Student: The target is a RidA family protein from Micrococcales: MSLEFSNTPEVHAPLGTYSHVVKTPADAGLVYISGQVPVRQDGTWPKSFAEQADQVFANLAAHLAAEGLTPSDVIKVNSYIVDHEGDPGALLRARTKHFGDHLPAATGILIAGLINPEWKLEAEVIAIRR

The starting nanobody, numbered sequentially along its chain, is: QVQLVESGGGLVQAGGSLRLSCAASGFKSNDLDMYWYRQAPGKEREWVAAIMVKLRIIRYADSVKGRFTISRDNAKNTVYLQMNSLKPEDTAVYYCNVQGEDSSGRIGDYWGQGTQVTVSA

Modelled complex:
Amino acid sequence: MSLEFSNTPEVHAPLGTYSHVVKTPADAGLVYISGQVPVRQDGTWPKSFAEQADQVFANLAAHLAAEGLTPSDVIKVNSYIVDHEGDPGALLRARTKHFGDHLPAATGILIAGLINPEWKLEAEVIAIRR
Amino acid sequence: QVQLVESGGGLVQAGGSLRLSCAASGFKSNDLDMYWYRQAPGKEREWVAAIMVKLRIIRYADSVKGRFTISRDNAKNTVYLQMNSLKPEDTAVYYCNVQGEDSSGRIGDYWGQGTQVTVSA
Repeated sequence: MSLEFSNTPEVHAPLGTYSHVVKTPADAGLVYISGQVPVRQDGTWPKSFAEQADQVFANLAAHLAAEGLTPSDVIKVNSYIVDHEGDPGALLRARTKHFGDHLPAATGILIAGLINPEWKLEAEVIAIRR
Repeated sequence: QVQLVESGGGLVQAGGSLRLSCAASGFKSNDLDMYWYRQAPGKEREWVAAIMVKLRIIRYADSVKGRFTISRDNAKNTVYLQMNSLKPEDTAVYYCNVQGEDSSGRIGDYWGQGTQVTVSA
């Protein structure tokens, strides 16, 4: 059927735009999308964190569409952020642009670096097929 | 309807101070994360300061750190930017930004119309 979202009152309320728990239908299949880096189809990438975040989420959305899925099918988003001193709102803006009102489970962490030192963000998702 | 209303801009001499405010209304809660951006003529919009209420994080761009202070009214969705030791390079239109949930449950990226700050040499 549909995803169920919950935030037990025994734990603090979510501290951002996510759900603490996402529950899937018993018979749903799982779709794993590899971590997306801020690389364009032509192999180049933008310099700024904000543009890189937009590209990463555009790539995620494109993979979902290719699988016949939408952002509403996403159950978990993991974001791996290289420490940056820029705009802290840019990541959420990219997520909202591409994923809309959807509130999946989420993890966001600062990491030491990605394989290419120019890349500032990588993100992966787990989705369901109903 | 979401509304962001900035005020407090004006003309000031270098070394002076201004206090900007941004009143937010039409949002579902009063614990919003709120941001200040600015845009000088011929330049791209740049981030200035952020207050992320639930995370209890306050951050500043390097260019304003130590001179600008962001704060908010505990009882409402109003954010302030105290700007001290102003320099001519601080001249810009200052914008308030909220990414949040409106009264209908829609999550959006909302911008005020901006307030002009002009710092004369």

Tutor: All structures and binding outcomes here are computational estimates, and none has been measured.

Student: What does R59→E do in the binder's CDR2?

Tutor: It is predicted to weaken binding greatly. R59 hydrogen-bonds to the backbone of target H84, whereas the mutant cannot be placed reliably. The new negative charge may be repelled by the target's E85 and D87.

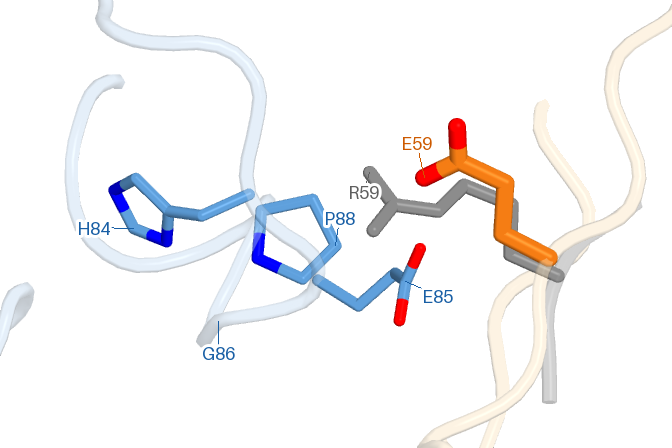
R59→E near target H84, E85 and P88, with the old side chain gray, the new one orange and target residues blue. Here and below, any dashes link polar atoms that lie close in one sampled model; only those that persist from model to model count as bonds in the text.

Student: What about L55→P + N97→K + I107→L?

Tutor: The calculation strongly disfavors it. Originally, binder L55 rests on target L15, N97 hydrogen-bonds to target R93, and I107 lies against target D101 and L103. The mutant has no convincing binding mode, and no single substitution can be blamed.

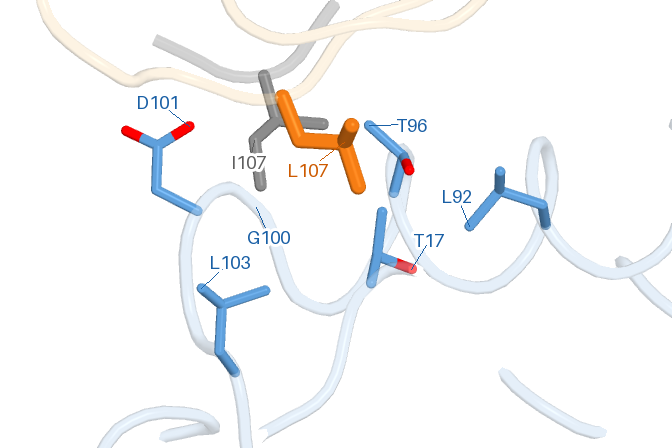
I107→L overlaid on the earlier pose, near target T96, D101 and L103.

Student: And Y35→I + N97→K?

Tutor: This is expected to be a much weaker binder, again without a reliable pose. It removes the CDR1 ring that covers target P88 and G89. Lysine at 97 might also repel target R93, though it is never tested alone.

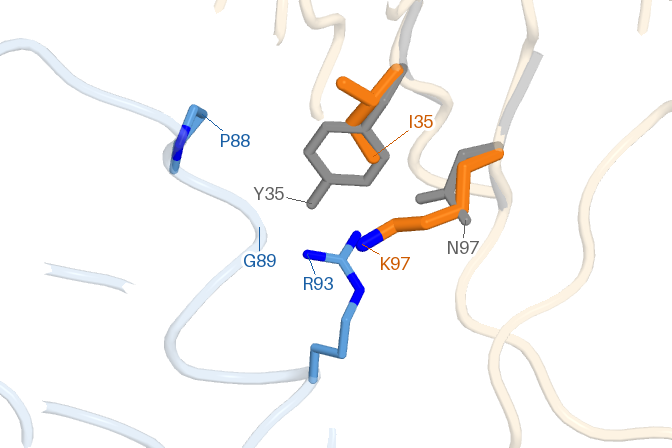
Y35→I + N97→K overlaid on the earlier pose, beside target P88, G89 and R93.

Student: How does Q99→R + G105→S fare in CDR3?

Tutor: It is predicted to be deleterious. Q99 hydrogen-bonds to the backbone of G89 and R93 in a target helix. Arginine bonds to target L92 and T96 instead, but brings its positive charge close to R93, a plausible cost. Position 105 loses a faint touch on target D101, and binder I107 loses its backbone hydrogen bond to that residue.

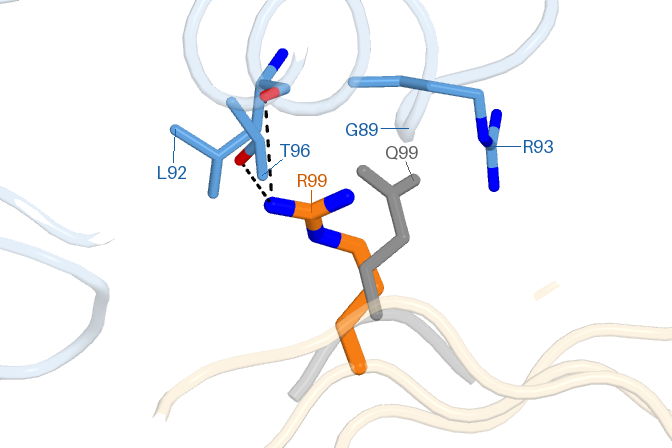
Q99→R beside target G89, L92, R93 and T96.

Student: What happens with M52→D?

Tutor: The calculation heavily disfavors it. M52 in CDR2 sits against target P88, and with aspartate no dependable complex emerges. A short, charged side chain is probably a poor partner for that nonpolar ring.

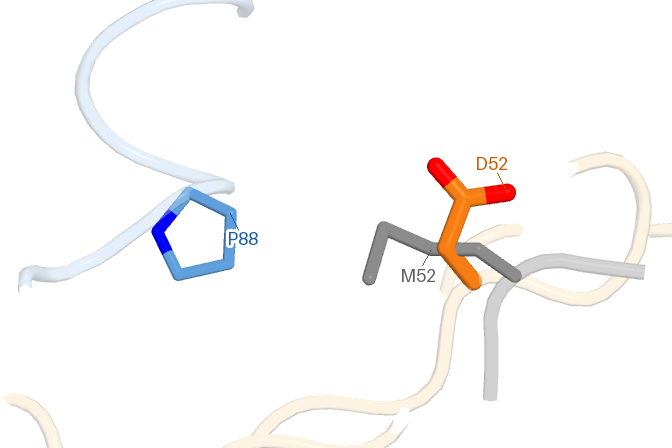
M52→D beside target P88.

Student: And L55→E + D109→S?

Tutor: The pair is predicted to weaken binding sharply, leaving the pose uncertain. It puts a charge where leucine meets target L15 and removes the CDR3 salt bridge to target R93. Either could matter.

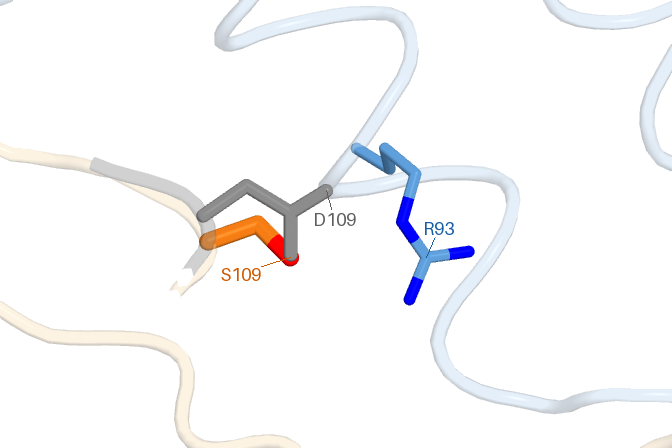
D109→S overlaid on the earlier pose, beside target R93.

Student: What about R59→K + G108→D?

Tutor: That is predicted to be neutral. Lysine trades the hydrogen bond to target H84 for contact with P88, while position 108 only grazes target T96 either way. The bond looks dispensable, which suggests that glutamate's problem at 59 is its charge.

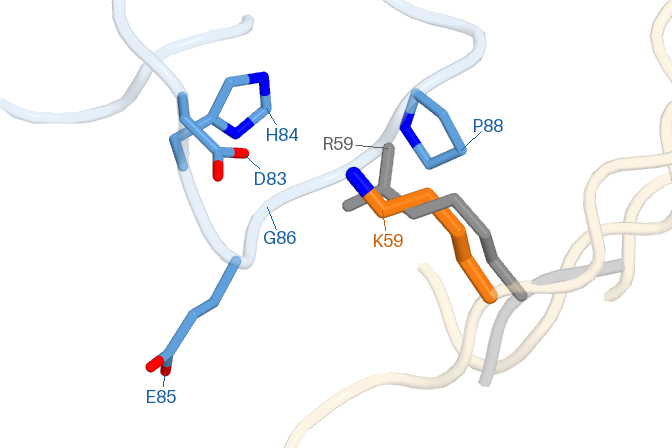
R59→K near target H84, E85 and P88.

Student: How does L55→I + R59→K + I107→P compare?

Tutor: Predicted binding is about the same. I55 keeps the contact with target L15, and K59 again meets P88. Proline at 107 touches target T17 and D101 but loses L103 and, having no amide hydrogen, the backbone bond to D101. Binder Q99 gains packing against target G89, so gains and losses may balance.

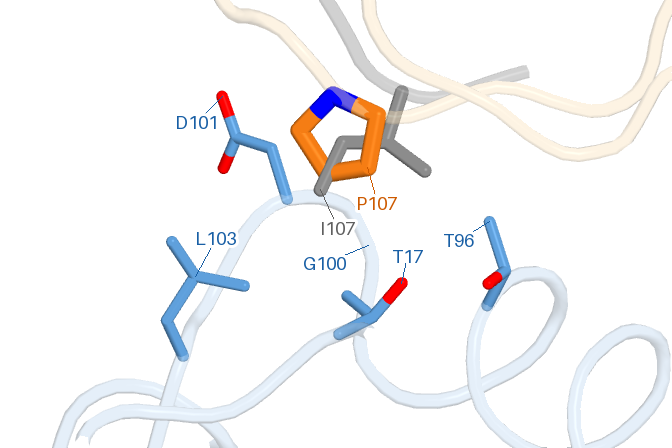
I107→P near target T17, D101 and L103.

Student: And L55→I alone?

Tutor: It is predicted to be neutral. Both side chains are similar in size and offer a nonpolar surface to target L15. The starting nanobody remains the best design so far.

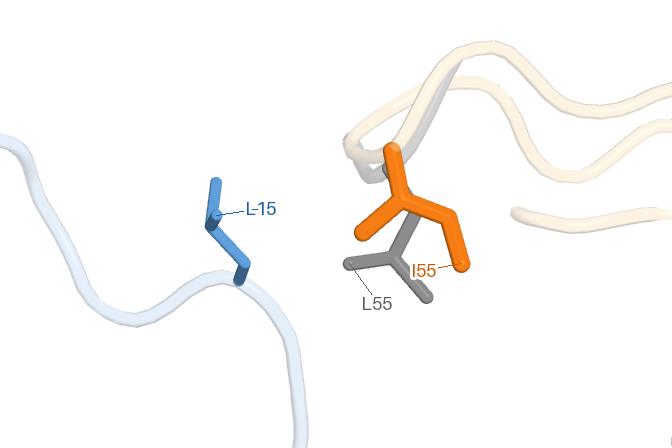
L55→I beside target L15.

Student: What does D109→S do alone?

Tutor: It is predicted to be strongly deleterious. Serine cannot replace the aspartate's salt bridge to target R93, and the mutant finds no trustworthy pose. This substitution could therefore account for the earlier result with L55→E.

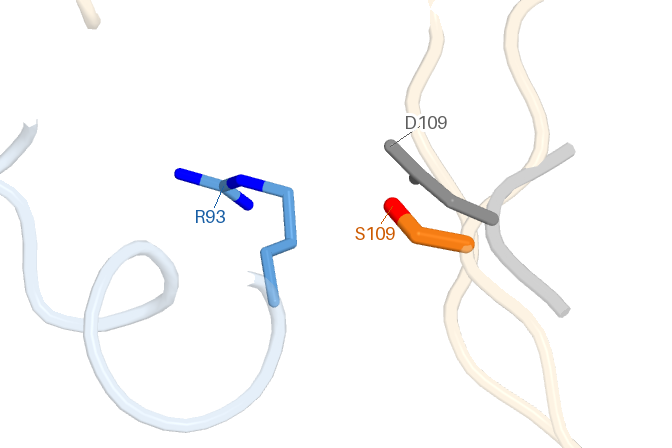
D109→S beside target R93.

Student: What about Y35→L + E101→P?

Tutor: This mutant is expected to be a stronger binder and becomes the best design so far. Leucine only brushes target D87, P88 and G89, where tyrosine lay against the last two, and binder I107 gains contact with target T96. Binder position 101 has no lasting contact before or after. Proline might steady CDR3, but the contacts do not clearly explain the gain.

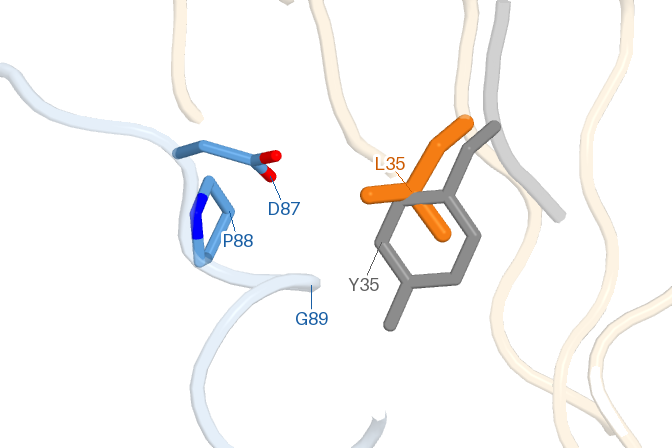
Y35→L near target D87, P88 and G89.

Student: From there, what does L35→Y + K54→P + I107→F do?

Tutor: It is predicted to weaken binding greatly. Tyrosine returns to target P88 and G89. Proline at 54 still touches target L15 but loses lysine's hydrogen bond to the P14 backbone. Phenylalanine at 107 keeps target T17 and reaches L92, giving up T96 and D101, backbone bond included. Their individual effects cannot be separated.

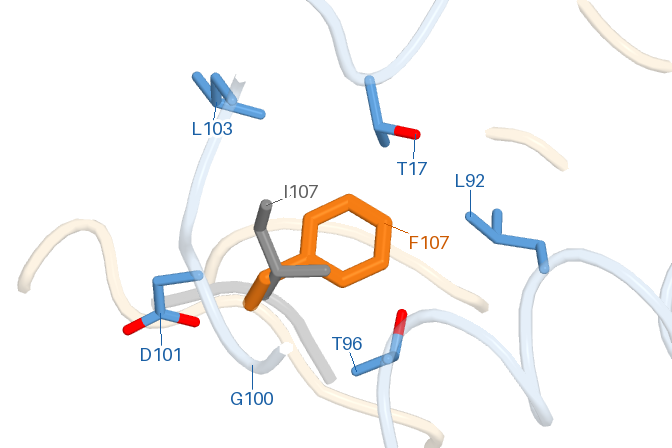
I107→F near target T17, L92, T96 and D101.

Student: And Q99→I?

Tutor: The calculation favors it, so it is carried forward with L35 and P101. Isoleucine gives up glutamine's hydrogen bonds but still lies against target G89, L92 and R93. A compact nonpolar side chain may fit this helix face while being cheaper to remove from water.

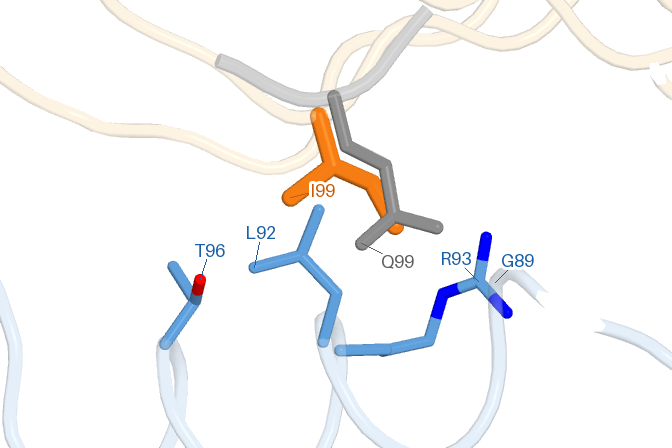
Q99→I against target G89, L92, R93 and T96.

Student: What comes of D33→N + I99→N + D102→S?

Tutor: Together they are predicted to strengthen binding, giving a new best design so far. N99 keeps target L92 and exchanges contact with G89 and R93 for a hydrogen bond to T96. N33 now skims target L92, while position 102 still has no stable contact. Elsewhere, binder K54 regains its bond to target P14, and N97 loses its bond to target R93. Removing two negative charges may help near an acidic site, but no substitution earns the credit alone.

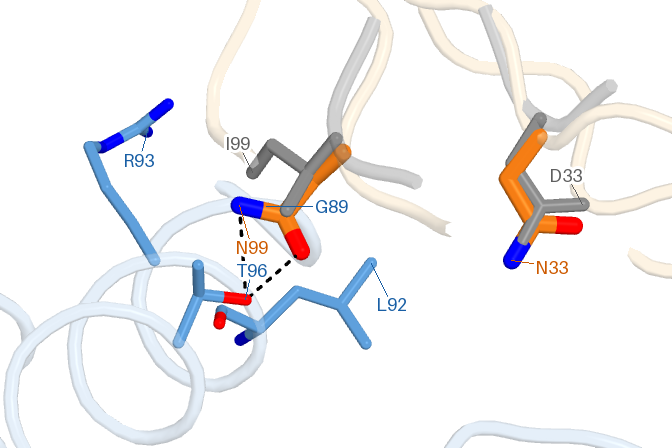
I99→N + D33→N near target L92, R93 and T96.

Student: And N99→F?

Tutor: That is expected to be a much weaker binder. Phenylalanine contacts target L92 and R93 but cannot hydrogen-bond to T96. Although binder N97 recovers its bond to R93, I107 comes away from target T96 and L103. The bulky ring may be displacing CDR3.

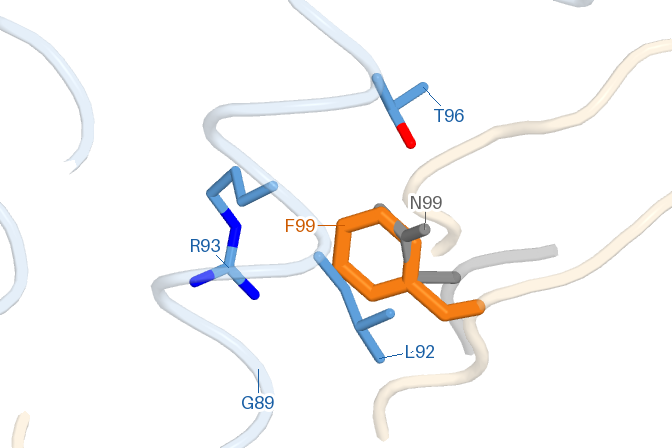
N99→F beside target G89, L92, R93 and T96.

Student: Which design is best overall?

Tutor: The one carrying D33→N + Y35→L + Q99→N + E101→P + D102→S. It has a confidently modelled interface and is expected to be a much stronger binder than the start: QVQLVESGGGLVQAGGSLRLSCAASGFKSNDLNMLWYRQAPGKEREWVAAIMVKLRIIRYADSVKGRFTISRDNAKNTVYLQMNSLKPEDTAVYYCNVNGPSSSGRIGDYWGQGTQVTVSA

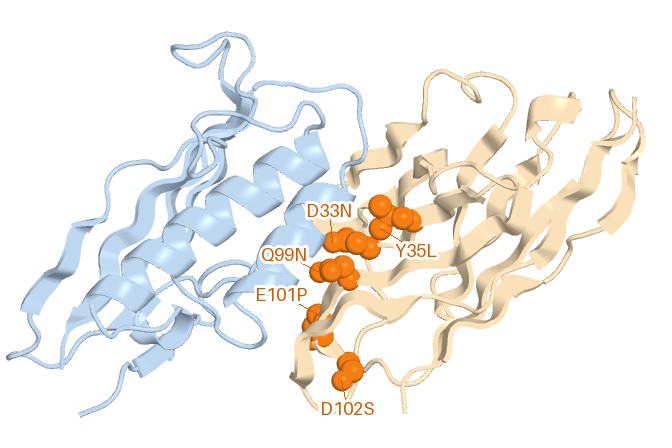
The final complex, with the target pale blue, the binder pale orange and side chains that differ from the start as orange spheres.

Student: So what does this target want from a binder?

Tutor: The predictions favor a CDR3 fitted against the target helix bearing L92, R93 and T96. Binder position 99 does best with a compact side chain, isoleucine for packing or asparagine for bonding to T96. Aspartate is favored over serine at 109, beside target R93, although the final model shows contact there without the salt bridge. Isoleucine at 107 spans target T17, T96, D101 and L103, and binder R106 forms a salt bridge with D101.

In CDR2, the predictions support methionine at 52, which ends up against target L92, and leucine or isoleucine at 55 against target L15, with binder K54 bonding to the P14 backbone. Binder Y37, W47, A50 and W111 cover target G86 to P88 and R93, but are never varied.

The calculation argues against acidic residues at 52 or 59, and against arginine or phenylalanine at 99. Lysine at 97, proline at 54 and phenylalanine at 107 are also suspect, though each is disfavored only in combination with other substitutions.